# Nanobody mutations against Cc-CdtC

The target is cytolethal distending toxin subunit Cc-CdtC: MKKFFILLFALLSFLKAEPSLDELADFTPMFAIRSLETGISLSPFRKTSKRLEDQNWFLKEIVANDELKARDMHAKDLPFGYVQFISPRGDDICLAVLSEKSFGTKSCKQDLQDGTMQTIFSIIPMTNGSIQIRSLTNGGNQCMSTFPDSSIAIENRFGLGEYLLDRSIVTVLSKLFFFSPAIIEASAIY

The starting nanobody, numbered sequentially: QLQLVESGGGLVQPGGSLRLSCEASGFTVSSNYMGWYRQAPGKQRELVAFITFRGTTYYADSVKGRFTISRDNAKNTVYLQMNSLRPEDTAIYYCAASVTDGYYAKLYWGKGTPVTVSS

Computed backbone of the complex, before any changes:
Amino acid sequence: MKKFFILLFALLSFLKAEPSLDELADFTPMFAIRSLETGISLSPFRKTSKRLEDQNWFLKEIVANDELKARDMHAKDLPFGYVQFISPRGDDICLAVLSEKSFGTKSCKQDLQDGTMQTIFSIIPMTNGSIQIRSLTNGGNQCMSTFPDSSIAIENRFGLGEYLLDRSIVTVLSKLFFFSPAIIEASAIY
Amino acid sequence: QLQLVESGGGLVQPGGSLRLSCEASGFTVSSNYMGWYRQAPGKQRELVAFITFRGTTYYADSVKGRFTISRDNAKNTVYLQMNSLRPEDTAIYYCAASVTDGYYAKLYWGKGTPVTVSS
Repeated sequence: MKKFFILLFALLSFLKAEPSLDELADFTPMFAIRSLETGISLSPFRKTSKRLEDQNWFLKEIVANDELKARDMHAKDLPFGYVQFISPRGDDICLAVLSEKSFGTKSCKQDLQDGTMQTIFSIIPMTNGSIQIRSLTNGGNQCMSTFPDSSIAIENRFGLGEYLLDRSIVTVLSKLFFFSPAIIEASAIY
Repeated sequence: QLQLVESGGGLVQPGGSLRLSCEASGFTVSSNYMGWYRQAPGKQRELVAFITFRGTTYYADSVKGRFTISRDNAKNTVYLQMNSLRPEDTAIYYCAASVTDGYYAKLYWGKGTPVTVSS
């Protein structure tokens, strides 16, 4: 549980004070990212960790400056901002694209400094409430996608595919994701 | 063992050209992010250019139109062609790679090659 929210709610009922936006901006609630096609969580830790909590993420917004926008070939057409997904395993452990058919983690800070854009994503909202997760790697021209099972020998069955320009096309389930409550217990679907 | 070996630096007059080379061993350049960084005396190391595993290239604004990053997969080598050199391009140039180890990516650096642009 978030330590600030419990204490702040008790105080607010008596003092009528609101938590500052800076305190809330340090952390989002922990959540899971799930494929709309399969229900499977987007995590490099599904097969490498026995802790279900490791399949969840925190979201951090990245300030979209001119340098970052210049590296995104779709910055003008897709002005949805940029984020990193931070693992509960550590505050400098970010979801990262490793190759077209592989993802894992990378230092959040190192990726911002070295400019490879392996940990930076842009979330495209779709008309049915699902999302595409566009990767800034390769100039922002690809999104996270699921793959059929055994034809791709990747443990997490996720990788990069072409993003859907038309946000009303919600039938290509392999490119669609949704945010769900955090995975805490063995109620996960395998 | 991962190694990055830069070469091709030297002294050149303003307006001249140099081609830097970075030979990689222990991994393939075509499967990883490769880049060139530079550090001028008294300044922080900065990104100059990089190339992704798909061949997508990026350049710092200060070098766009003058520098070109490329790779030769058969030689496992990445190049930086530097044209229209200016005194402010004087720096030690470093090759770097973001190389995957299992499910984790880590940045590796070469030793650097000095470039001096002066009349």

All structures and effects on binding here are computed predictions, not measurements.

## Leucine in place of Ser98

The short version for leucine in place of binder Ser98: far worse predicted binding. Serine hydrogen-bonds to target Gln118, whereas the mutant cannot be placed reliably on the target. Leucine lacks the hydroxyl and may also be too bulky.

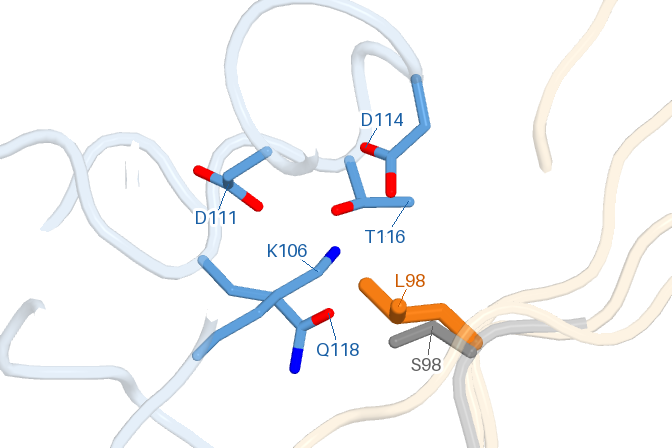
Leucine (orange) in place of Ser98 (gray), overlaid on the earlier pose, with target Lys106 and Gln118 in blue. Dashes in these pictures mark polar contacts in a single prediction; the text follows the consensus of the predictions, so the two can differ.

## Valine in place of Ala105

The complex with valine in place of binder Ala105 is predicted to be much looser than with the running best. Alanine rests against target Lys106 and shares a backbone hydrogen bond with target Thr105. No dependable pose emerges with valine, whose extra bulk may force the backbones apart.

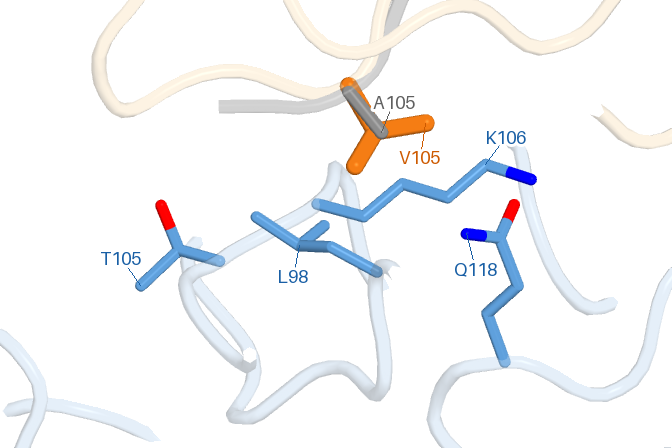
Valine in place of Ala105, overlaid on the earlier pose beside target Thr105 and Lys106.

## Glutamine in place of Phe50

The thing to know about glutamine in place of binder Phe50 is that it greatly weakens the modelled interaction. The ring lies against target Thr116, while the mutant's placement is uncertain. A flexible amide probably cannot replace that flat, nonpolar surface.

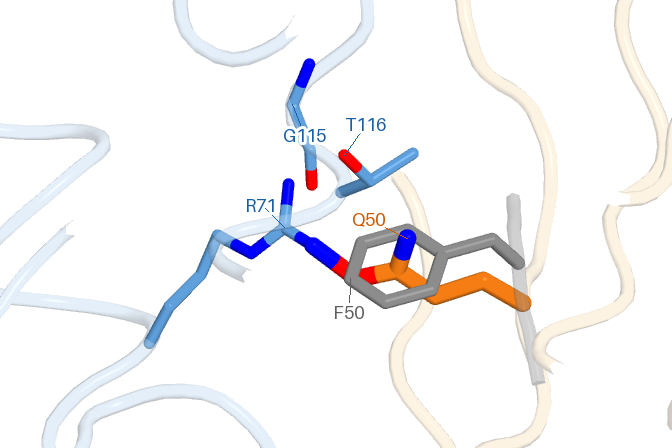
Glutamine in place of Phe50, near target Gly115 and Thr116.

## Serine in place of Arg54

Predicted affinity with serine in place of binder Arg54 stands above that of the running best. On the target, arginine forms salt bridges with Glu100 and Glu162 and touches Asn138 and Gln142; serine simply hydrogen-bonds to Asn138. Immobilizing and desolvating a long, charged side chain may cost more than the bridges return. Ser54 is carried forward.

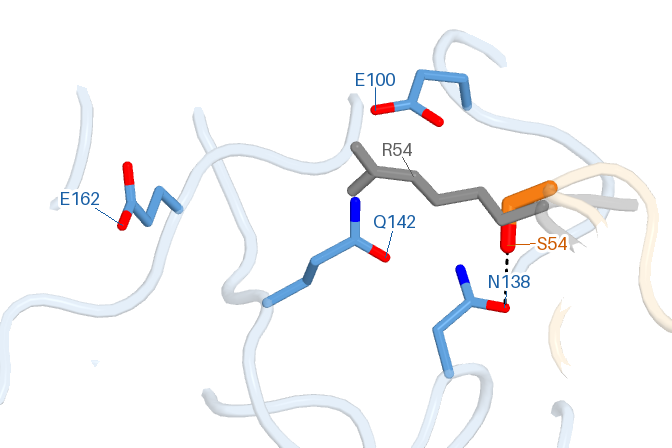
Serine in place of Arg54, with target Glu100, Asn138, Gln142 and Glu162.

## Isoleucine in place of Phe53

In predicted binding, the mutant with isoleucine in place of binder Phe53 badly underperforms the running best. Phenylalanine covers target Val97, Ser99 and Glu100; isoleucine yields no trustworthy arrangement. Hydrophobicity alone seems insufficient here.

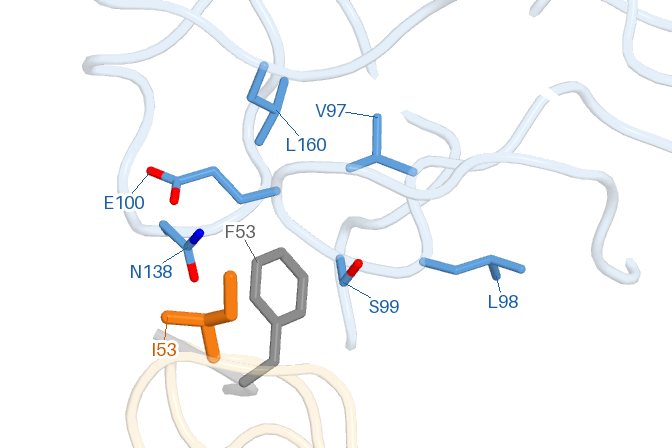
Isoleucine in place of Phe53, beside target Val97, Ser99 and Glu100.

## Aspartate in place of Ser54

With aspartate in place of binder Ser54, computed affinity declines sharply. Aspartate retains the hydrogen bond to target Asn138 and also packs against it, so the contacts do not explain the loss. Repulsion from target Glu100 and Glu162 is one possibility.

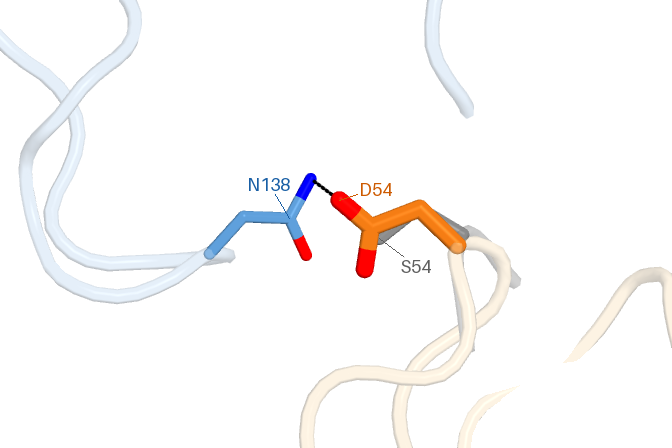
Aspartate in place of Ser54, next to target Asn138.

## Methionine in place of Leu107

In short, methionine in place of binder Leu107 means better predicted binding. Both side chains contact target Gln110 and Asp114, but methionine also reaches target Lys106. Its longer, unbranched chain plausibly fits along the lysine's hydrocarbon stem. Met107 joins the running best.

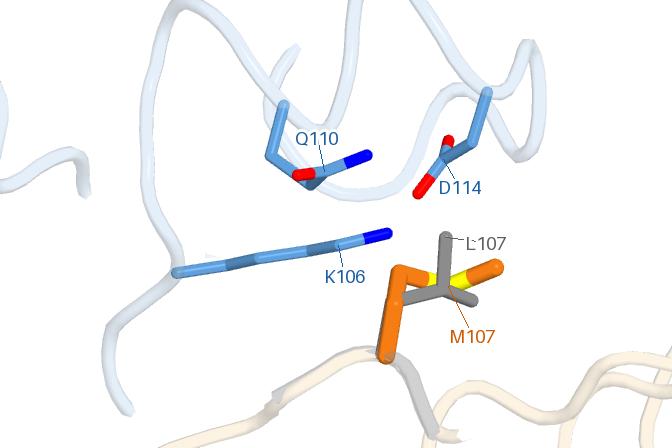
Methionine in place of Leu107, with target Lys106, Gln110 and Asp114.

## Lysine in place of Ser54

The complex bearing lysine in place of binder Ser54 is expected to be looser than with the running best. Lysine trades serine's hydrogen bond for a salt bridge to target Glu100 and packing against target Asn138 and Gln142. As with arginine, charge pairing apparently fails to repay the cost of a long side chain.

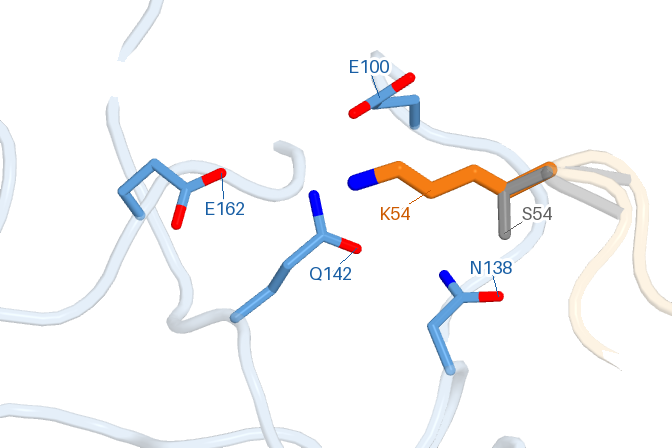
Lysine in place of Ser54, near target Glu100, Asn138 and Gln142.

## Asparagine in place of Phe53

Asparagine in place of binder Phe53 severely weakens the predicted interaction. In the running best, the ring spans target Val97, Leu98, Ser99, Glu100 and Thr137. The mutant has no reliable pose, suggesting that a small polar group cannot cover this partly nonpolar patch.

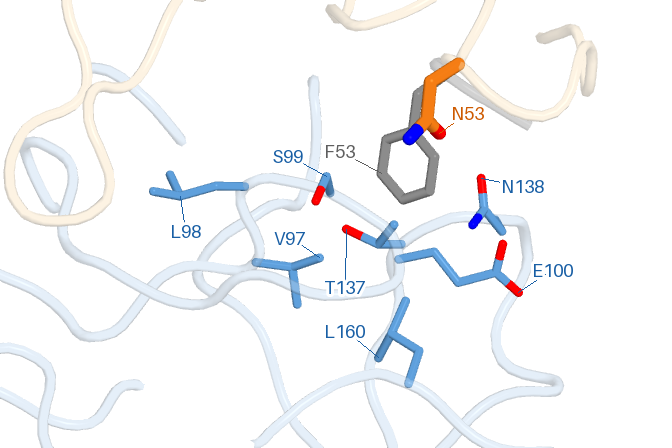
Asparagine in place of Phe53, overlaid on the earlier pose near target Val97 through Glu100.

## Glutamate in place of Tyr104

Modelled affinity with glutamate in place of binder Tyr104 stands above that of the running best. Tyrosine leans on target Thr105 and Lys106, whereas glutamate only grazes Thr105, and binder Thr100 loses contact with target Leu98. These losses do not explain the gain, though longer-range attraction to target Lys106 might contribute. Glu104 is kept.

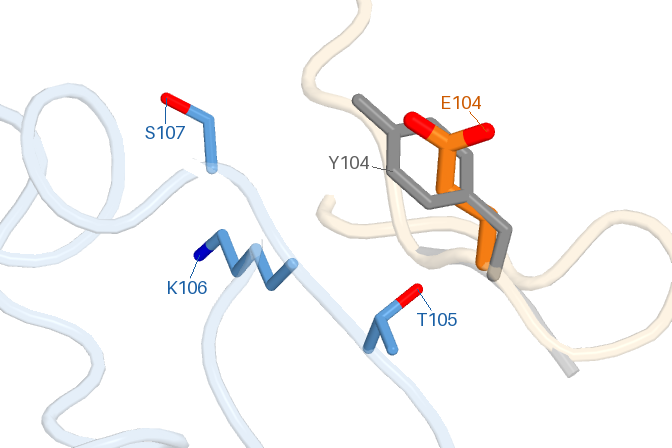
Glutamate in place of Tyr104, beside target Thr105, Lys106 and Ser107.

## Leucine in place of Ala105

The mutant with leucine in place of binder Ala105 falls far short of the running best in predicted binding. It keeps the backbone hydrogen bond to target Thr105 and the contact with target Lys106, and adds target Leu98 and Gln118. Given valine's result, these extra contacts may reflect crowding.

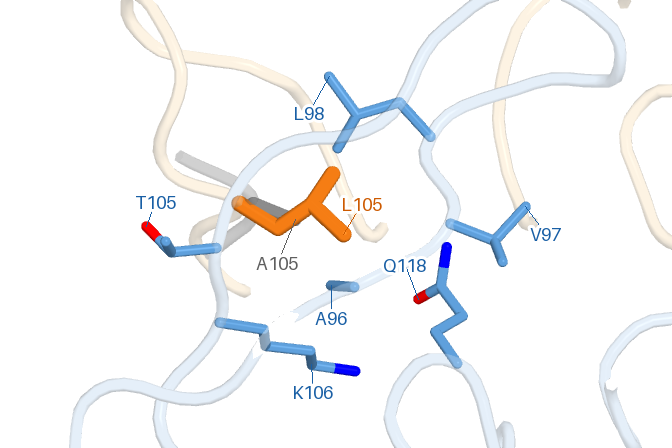
Leucine in place of Ala105, among target Leu98, Thr105, Lys106 and Gln118.

## Glutamate in place of Tyr33

With glutamate in place of binder Tyr33, predicted affinity holds roughly steady. Tyrosine touches target Thr116, Gln118 and Thr137; glutamate retains only Gln118. New contacts may compensate: binder Phe53 meets target Leu160, binder Thr100 regains target Leu98, and binder Ser98 hydrogen-bonds to target Lys106. Tyr33 stays.

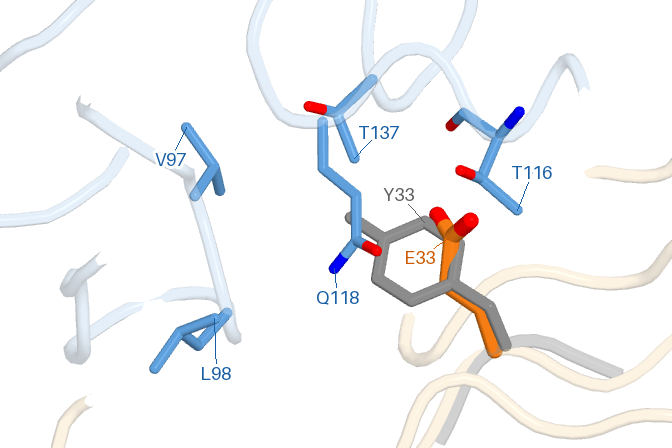
Glutamate in place of Tyr33, with target Thr116, Gln118 and Thr137.

## Leucine in place of Phe53

The short version for leucine in place of binder Phe53: much worse expected binding. Of the ring's target contacts, only Ser99 remains, and binder Thr56 loses touch with target Asn138. Like isoleucine and asparagine, leucine presumably lacks the breadth to span this surface.

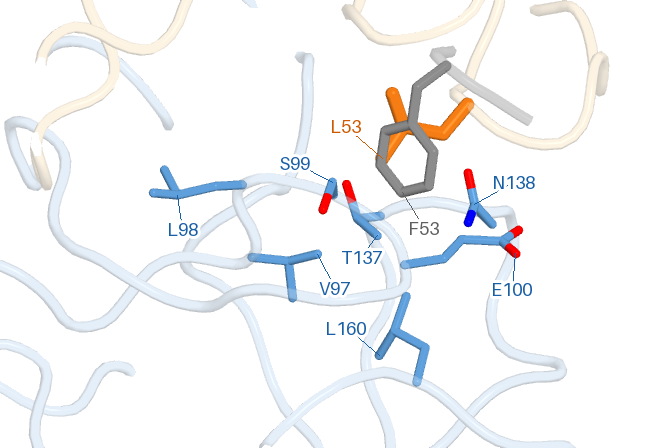
Leucine in place of Phe53, near target Val97, Ser99 and Asn138.

## Aspartate in place of Tyr58

The complex with aspartate in place of binder Tyr58 is predicted to be about as tight as with the running best. Aspartate preserves the contact with target Arg71 and adds a salt bridge to it. Perhaps offsetting this, binder Tyr103 loses its packing against target Pro44 and a backbone hydrogen bond to target Thr105. Tyr58 is retained.

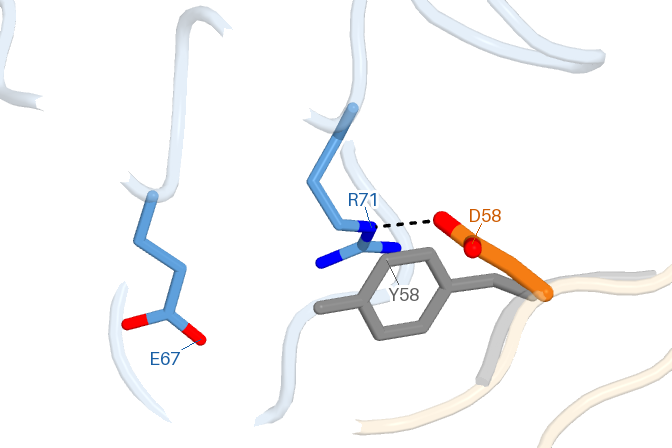
Aspartate in place of Tyr58, beside target Glu67 and Arg71.

## Valine in place of Tyr33

Valine in place of binder Tyr33 leaves the modelled interaction essentially alone. It still touches target Thr116 and Gln118 but no longer reaches target Thr137. As with glutamate, the ring appears dispensable. The running best is unchanged.

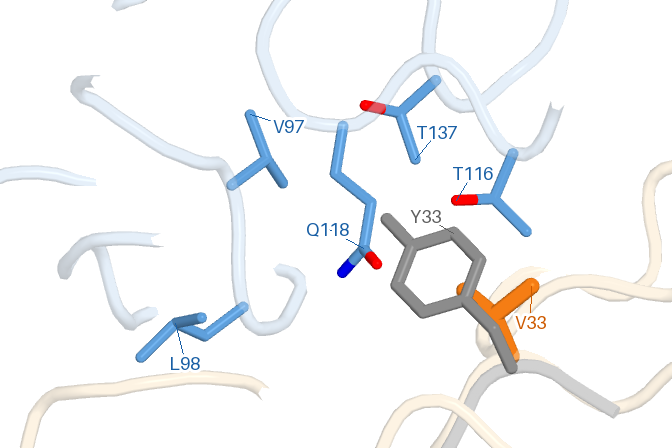
Valine in place of Tyr33, near target Thr116, Gln118 and Thr137.

## What Cc-CdtC wants from a binder

The overall best design has serine in place of Arg54, glutamate in place of Tyr104 and methionine in place of Leu107, and is predicted to bind far better than the start.

Its sequence: QLQLVESGGGLVQPGGSLRLSCEASGFTVSSNYMGWYRQAPGKQRELVAFITFSGTTYYADSVKGRFTISRDNAKNTVYLQMNSLRPEDTAIYYCAASVTDGYEAKMYWGKGTPVTVSS

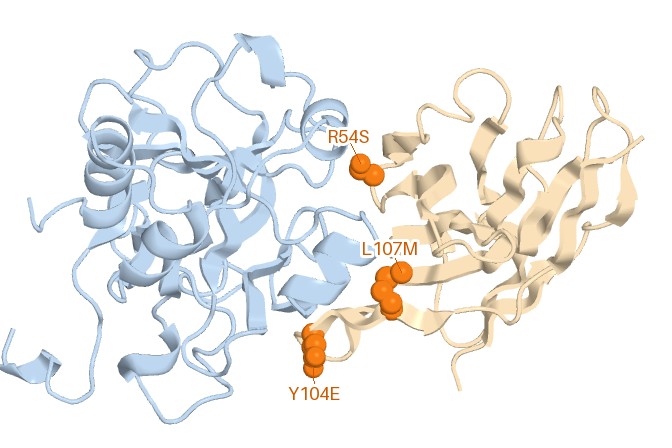
The final complex, with the target pale blue, the binder pale orange and the mutated side chains as orange spheres.

The predictions favor an interface carried by binder Phe50 against target Thr116, binder Phe53 across target Val97 through Glu100, and binder Ser98 hydrogen-bonded to target Gln118. They also favor a small alanine at binder position 105, whose backbone, like that of binder Tyr103, pairs with target Thr105.

Elsewhere on the binder, they prefer small, neutral serine at 54, flexible methionine at 107 and glutamate over tyrosine at 104, while positions 33 and 58 tolerate the replacements tried. They argue against removing the rings at 50 and 53, adding bulk at 98 or 105, and placing either charge at 54, even where a salt bridge can form.